User: The target is a bacterial cysteine-rich CPCC domain-containing protein: MHHRKQAAGMTSDPQDSPLPCPCCDRKTLGERGGYEICAVCGWEDDGQDDDNADEVLGGPNGALSLTQARVNYRQFGASARERVTRVRPPRPDEL

The starting antibody Fv is: VH: QITLKESGPTLVKPTQTLTLTCTFSGFSLDTAFVLLSWIRQPPGKALEWLALIFGDGYKENNPSLKSRLTVTKDTSKNQVVLTMTNMDPVDTATYYCARIYSPPGIDYWGQGTLVTVSS VL: DIQMTQSPSSLSTSVGDRVTITCRASQGIDDNVAWYQQKPGKAPKLLIYEASTLESGVASRFSGSGSGTDFTFTISSLQPEDVATYFCQQLYSLHLTFGQGTKLEIK

In silico complex, binder last:
Amino acid sequence: MHHRKQAAGMTSDPQDSPLPCPCCDRKTLGERGGYEICAVCGWEDDGQDDDNADEVLGGPNGALSLTQARVNYRQFGASARERVTRVRPPRPDEL
Amino acid sequence: QITLKESGPTLVKPTQTLTLTCTFSGFSLDTAFVLLSWIRQPPGKALEWLALIFGDGYKENNPSLKSRLTVTKDTSKNQVVLTMTNMDPVDTATYYCARIYSPPGIDYWGQGTLVTVSS
Amino acid sequence: DIQMTQSPSSLSTSVGDRVTITCRASQGIDDNVAWYQQKPGKAPKLLIYEASTLESGVASRFSGSGSGTDFTFTISSLQPEDVATYFCQQLYSLHLTFGQGTKLEIK
């Protein structure tokens, strides 16, 4: 037996509920894996998450793995140093 | 109250090394997402970025001045030091110490110190 | 480096007039632009960041707009105390760069 919310078109509209960025955990993304740039940390969401966080995919984040981006965010407030001046603090509704 | 103040010599001869100290208060450079930057302005001319330093010691220098610049910090003293070698009369400018903090912008500036390079 | 081309270099106008200053970036920089006011003998003062967000305590006659490469700074009604030089600055790159400045005077 499975839940019918999947068949009812749940979460097909990315505007309904922002999703957490896998780098900073702030609710800044309209969808996962859509290459949206997180306004809080600067991570460009290529679909990476915990199960492949150590991989360098070589896409929009270049040589940066999600694991390293998470460390960077805790250390200096952005996914990479070159993005530090492009980001902002999280808003209350993004926590 | 956040303040920054530049100190050092106001007259330097050509070829000498300039050393300027920025003493700041009201914030910690060890706080995440706080950068401190050196910026200069020749009389009547545009601002020119020189260097910046993160609280963890990571730094960037203006590549047009590359090996002439050294930036160091002593966070226990709330100080950042700029060293600039081989000074020339074209380096005559007001030198500013400034803070970059989120949201992105230079939100606090020192009053600046005019450094004249002349024989 | 990202060049910021600012115009005009100087502007003389009357109290109450609308003032418009523009900056063009040599590449796309999203909204990563700040605007500063600098009075003679003083350090610059931040007026606007993120292209259009007014810094706290700044008068509402100042505004900014634009994204990408073309940015505009506006004073809706010029006041005597607004005589200053105004600068744009990009913060897209850690290699910060400034516009050449616009010297604003009253006729």

Where does it sit?

Model: All structures and binding outcomes here are computed, not measured. Numbering is sequential along each chain; binder residues are marked heavy or light, and the rest are the target's.

The site spans helix and loop residues from Gln75 to Pro89. Heavy Phe54 lies against Phe76, Arg81 and Val84, while heavy Asp56 hydrogen-bonds to Gln75 and forms a salt bridge with Arg81. The backbones of light Leu91 and light Tyr92 hydrogen-bond to Thr85 and Arg86, respectively.

User: Does heavy S102Q + light Y92T leave the target bound more firmly than the parent, our best design so far, does?

Model: No, less firmly, by prediction. Heavy Gln102 gains a hydrogen bond to the Val84 backbone, but Arg86 loses its bond to light residue 92 and its contact with light Asn32. Those losses may outweigh the gain.

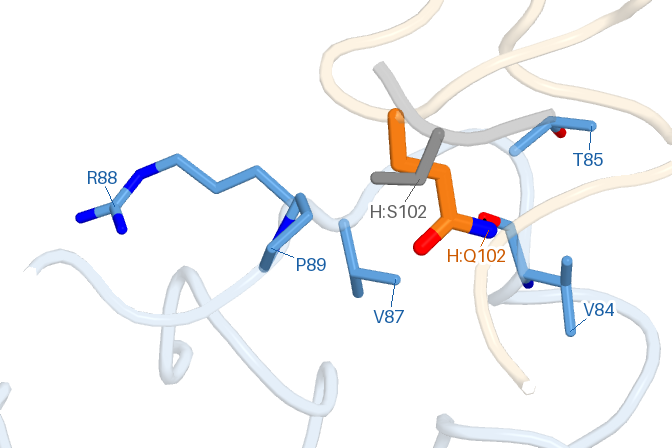
Heavy S102Q near Val84 and Val87, with the old side chain gray, the new orange and target residues blue. Only one of the repeated predictions is pictured each time, with dashes for its possible hydrogen bonds; some don't hold up in repeat predictions, and the text doesn't count them.

User: Is light N32K + Y92W expected to increase affinity?

Model: Yes, an increase is expected, and this becomes the parent. The longer light Lys32 hydrogen-bonds to the Arg86 backbone, while light Trp92 keeps its backbone bond and offers that arginine a broader ring. Either substitution could be responsible.

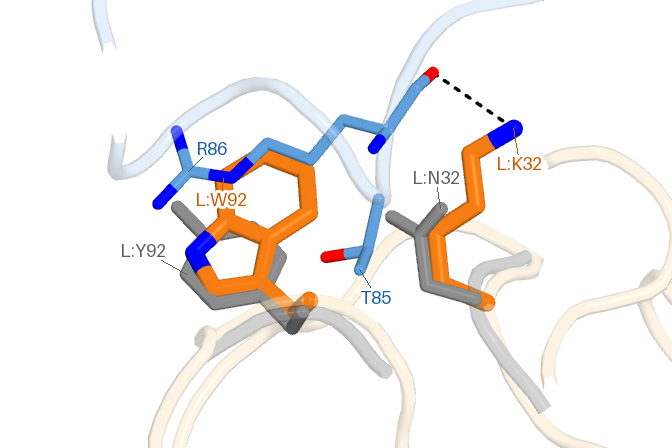
Light N32K + Y92W beside Thr85 and Arg86.

User: How would you describe the impact of heavy F33L + P103E on binding?

Model: Strongly negative, most likely. Heavy Phe33 rests on Gly77 and heavy Pro103 on Arg88, but their replacements only graze the target. Hydrogen bonds to Gln75 and Val87 also disappear.

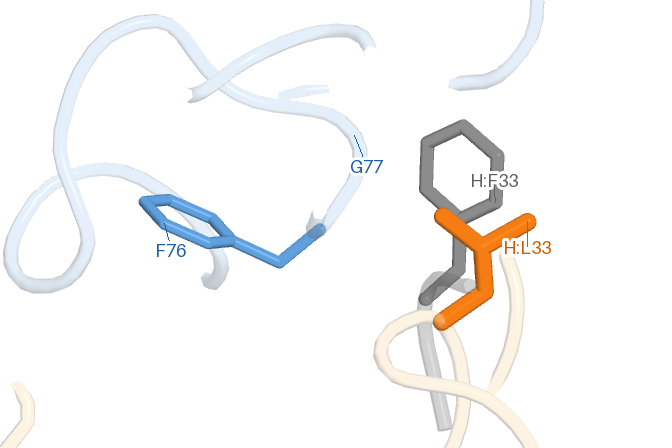
Heavy F33L beside Phe76 and Gly77.

User: What consequence does heavy L35I + P103Y have?

Model: Predicted binding becomes weaker. Heavy Tyr103 spreads across Val87, Arg88 and Pro89, but heavy Ile35, branching nearer the backbone than leucine, largely loses Val84. The hydrogen bond from heavy Ser102 to Val87 goes too.

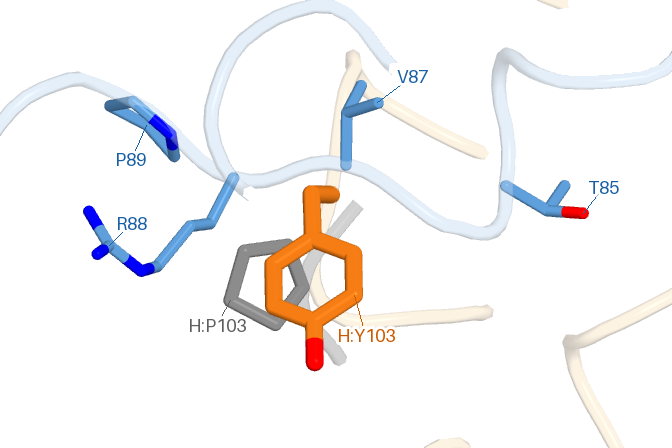
Heavy P103Y near Val87, Arg88 and Pro89.

User: If the heavy A32G + F54Y variant were made, would it lose grip?

Model: Yes, its modelled grip would loosen greatly. Heavy residue 32 stays peripheral, and heavy Tyr54 keeps the ring's contacts while adding a hydrogen bond to the Arg81 backbone. The contacts do not explain the loss.

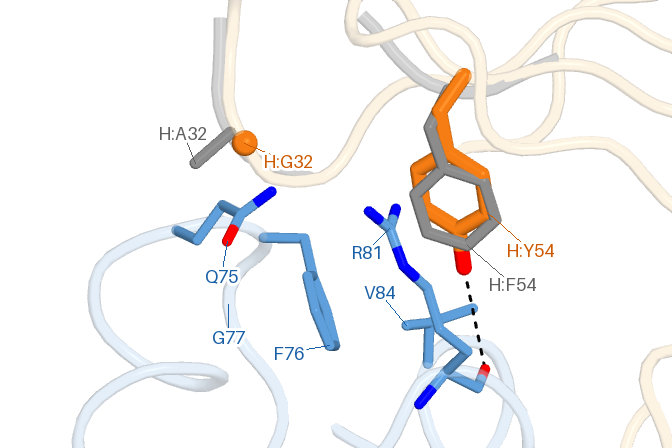
Heavy A32G + F54Y near Phe76, Arg81 and Val84.

User: I'm curious whether heavy F33L + F54Y holds the target more firmly.

Model: No, less firmly in the prediction. Heavy Leu33 gains a backbone hydrogen bond with Phe76 and reaches Val87 and Pro89. Heavy Tyr54 again bonds to Arg81, but loses Val84. Both tyrosine variants fall behind, suggesting the hydroxyl fits poorly.

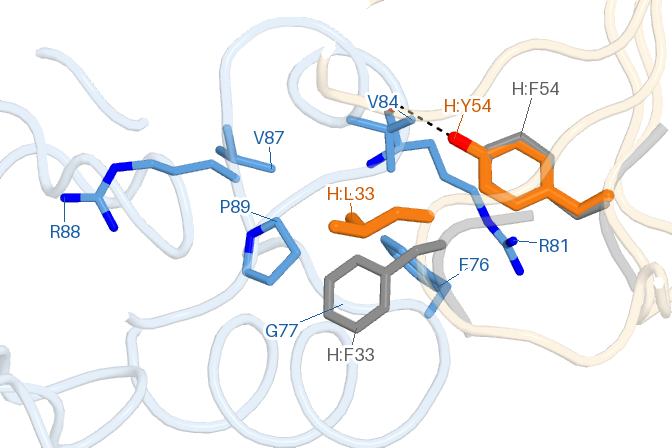
Heavy F33L + F54Y near Phe76, Arg81, Val84 and Val87.

User: Should heavy D56N + P103Y increase affinity?

Model: No; a large decrease is expected. No reliable pose emerges, so the new contacts are unknown. Neutral asparagine cannot reproduce the salt bridge from heavy Asp56 to Arg81, which may contribute.

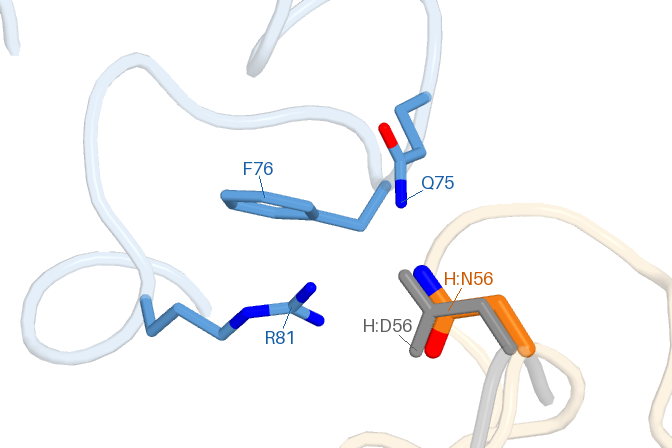
Heavy D56N overlaid on the parent's pose, near Gln75 and Arg81.

User: What impact does heavy D56Y + light K32F have on binding?

Model: Negative, most likely. Heavy Tyr56 hydrogen-bonds to Arg81 without pairing charges, and light Phe32 touches Arg86 but cannot bond to its backbone as lysine does. New light-chain bonds to the target's Lys5 apparently do not compensate.

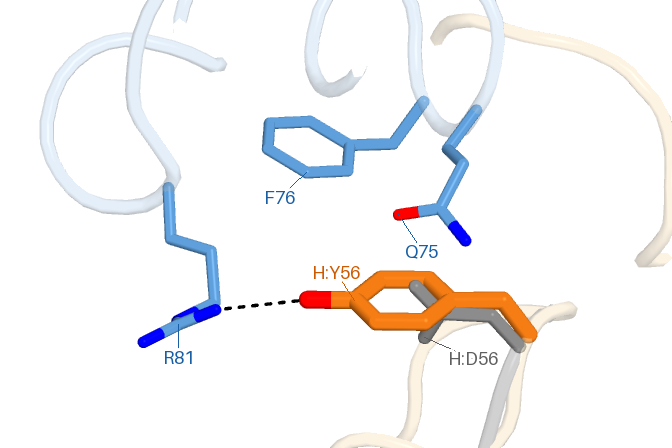
Heavy D56Y near Gln75, Phe76 and Arg81, with the parent overlaid on the new pose.

User: What does heavy D56G + Y58H do to binding?

Model: Computed binding becomes much weaker. Heavy His58 still lies against Arg81, but heavy Gly56 has no side chain to engage Gln75 or Arg81. Every replacement of this aspartate accompanies a loss, suggesting its charge matters.

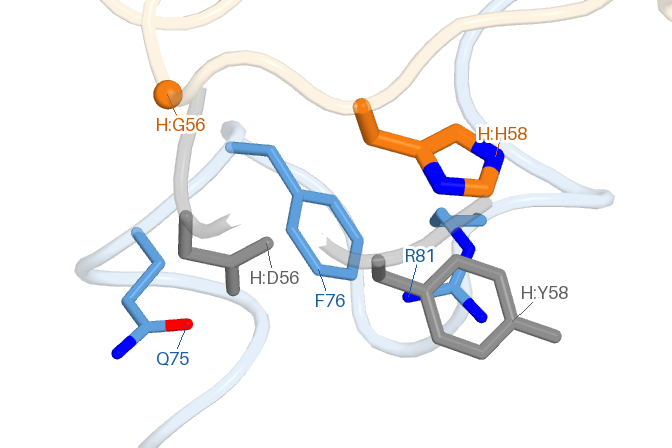
Heavy D56G + Y58H beside Gln75, Phe76 and Arg81.

User: Would heavy F54R + light W92Y lose grip?

Model: Yes, its predicted grip would loosen sharply, with no dependable pose to inspect. Light Tyr92 restores a starting residue, so suspicion falls on heavy Arg54, which replaces a well-surrounded ring with positive charge near Arg81.

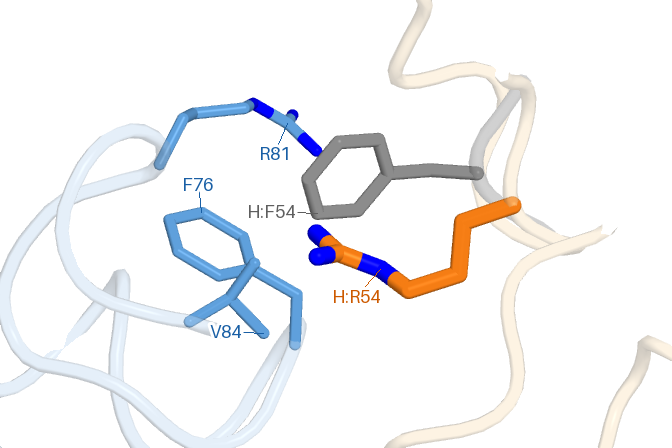
Heavy F54R overlaid on the parent's pose, near Phe76, Arg81 and Val84.

User: Does heavy F33L + S102D leave the target bound more firmly?

Model: No, less firmly, as modelled. Heavy Leu33 extends to Val87, Arg88 and Pro89. Heavy Asp102 touches the latter two, but forms no salt bridge and gives up serine's hydrogen bonds to the Thr85 and Val87 backbones.

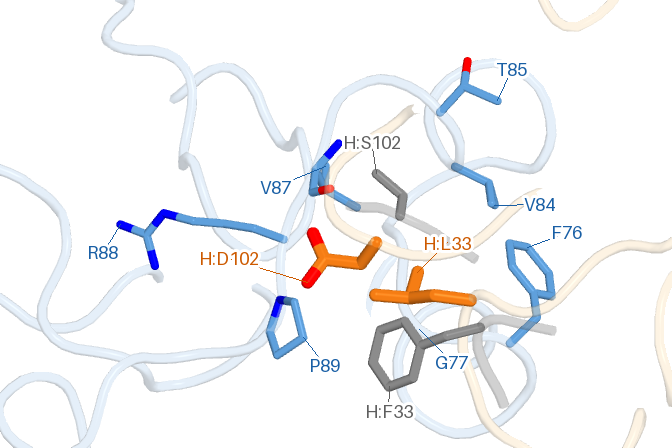
Heavy F33L + S102D near Thr85, Val87, Arg88 and Pro89.

User: Is heavy F33L + S102G expected to raise affinity?

Model: Yes, an increase is expected, making this the parent. Heavy Leu33 keeps Gly77, adds Val87, Arg88 and Pro89, and bonds backbone to backbone with Phe76. Heavy Gly102 loses serine's hydrogen bonds, yet is the only difference from the preceding variant. Glycine may give neighboring residues room to settle.

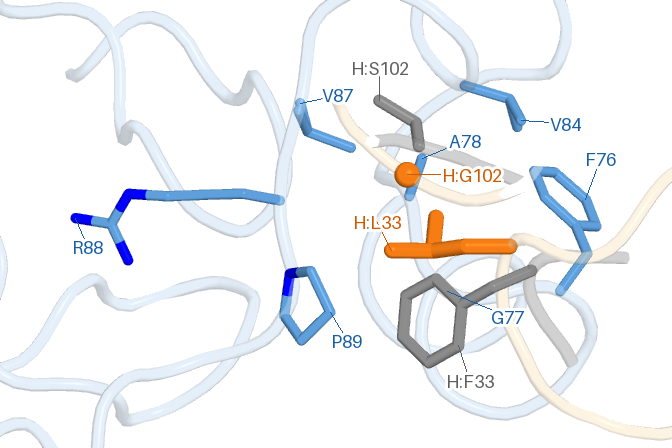
Heavy F33L + S102G near Phe76, Gly77 and Val87.

User: How would you describe the impact of heavy P103V + light W92E?

Model: Very negative, most likely. Light Glu92 trades a backbone hydrogen bond for a salt bridge with Arg86, while heavy Val103 loses proline's contacts with Val87 and Arg88. The pose shifts, and heavy Leu33 loses its Phe76 bond. A new charge pair evidently does not suffice.

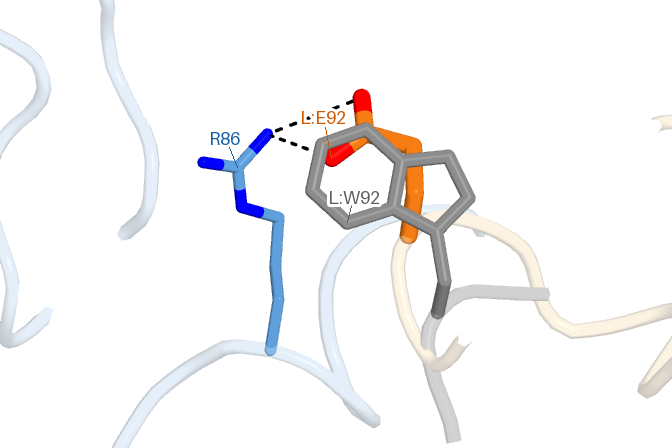
Light W92E beside Arg86.

User: What consequence does light K32D + L91T have?

Model: Binding is predicted to weaken. Despite its complementary charge, the short light Asp32 scarcely reaches Arg86, losing lysine's hydrogen bond. Light Thr91 retains its backbone bond to Thr85 but loses leucine's packing there.

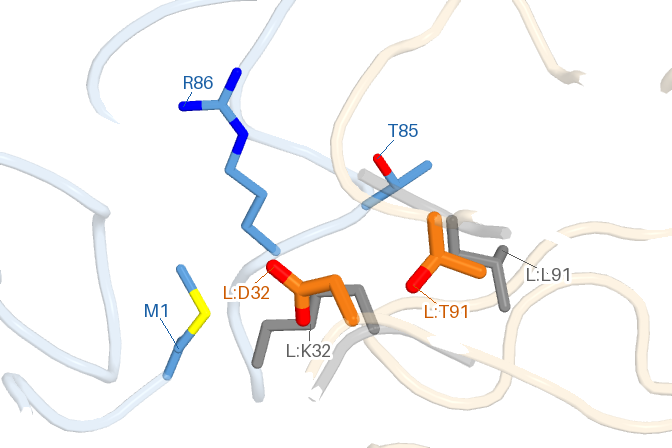
Light K32D + L91T near Thr85 and Arg86.

User: Would the heavy L33F + F54W variant lose grip?

Model: Yes, its grip is expected to loosen. Heavy Phe33 additionally reaches Tyr73 and Pro90 but loses the Phe76 backbone bond, while heavy Trp54 gains no new partners. Light Leu91 also stops resting against Thr85. The extra bulk may disturb the fit.

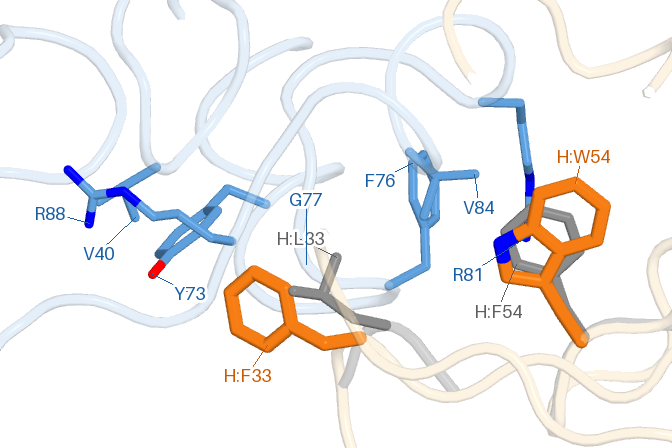
Heavy L33F + F54W near Tyr73, Phe76, Arg81 and Val84.

User: Does heavy P103E + P104E hold the target more firmly than the parent?

Model: Yes, more firmly by prediction, so both substitutions are kept. Heavy Glu103 retains Val87 and Arg88, adds Arg86, and forms a backbone hydrogen bond with Val87, plausibly through the amide hydrogen that proline lacks. Heavy residue 104 makes no lasting contact before or after. Heavy P103E also appears in an earlier losing variant, so any benefit may depend on heavy Gly102 or heavy Glu104.

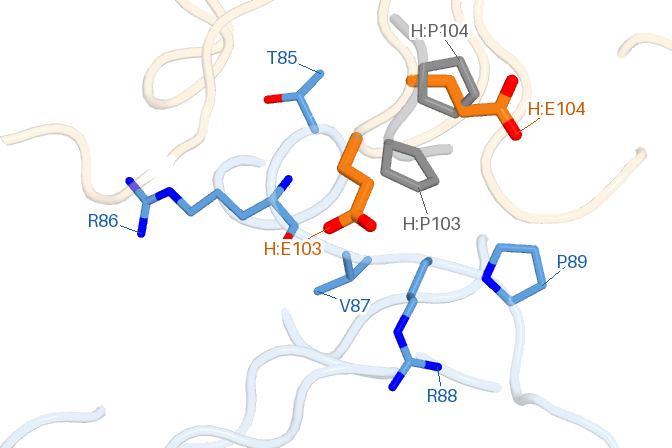
Heavy P103E + P104E near Arg86, Val87 and Arg88.

User: Which design is best overall?

Model: The one carrying heavy F33L + S102G + P103E + P104E and light N32K + Y92W. It has a confidently modelled interface and is predicted to bind far better than the start: VH: QITLKESGPTLVKPTQTLTLTCTFSGFSLDTALVLLSWIRQPPGKALEWLALIFGDGYKENNPSLKSRLTVTKDTSKNQVVLTMTNMDPVDTATYYCARIYGEEGIDYWGQGTLVTVSS VL: DIQMTQSPSSLSTSVGDRVTITCRASQGIDDKVAWYQQKPGKAPKLLIYEASTLESGVASRFSGSGSGTDFTFTISSLQPEDVATYFCQQLWSLHLTFGQGTKLEIK

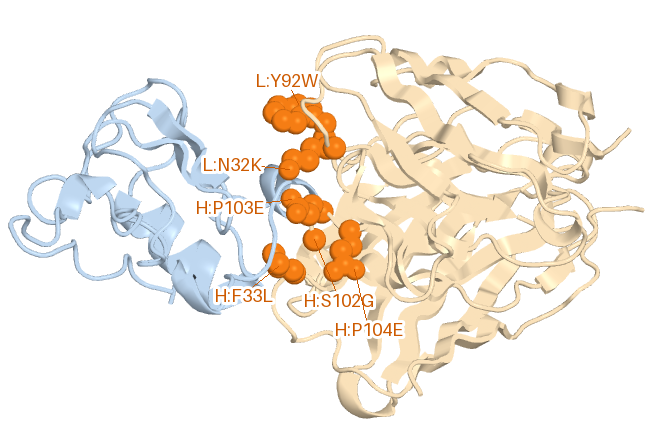
The final complex, with the target pale blue, the binder pale orange and changed side chains as orange spheres.

User: What does this target want from a binder?

Model: The predictions favor an acidic heavy Asp56 facing Gln75 and Arg81, and a plain aromatic heavy Phe54 among Phe76, Arg81 and Val84. Heavy Leu35, heavy Tyr58 and light Leu94 supply surrounding packing.

From Thr85 to Pro89, they favor packing combined with hydrogen bonds involving backbone atoms: hydrophobic light Leu91 at Thr85, and long light Lys32 with aromatic light Trp92 at Arg86. Aliphatic heavy Leu33 and heavy Glu103 cover Val87 and Arg88, in the company of tiny heavy Gly102 and of heavy Glu104.

They disfavor removing the charge at heavy 56, larger or more polar residues at heavy 54, glutamine or aspartate at heavy 102, and acids at light 32 or 92 simply because Arg86 is nearby. Since the substitutions come in pairs, the combinations are better supported than any single residue.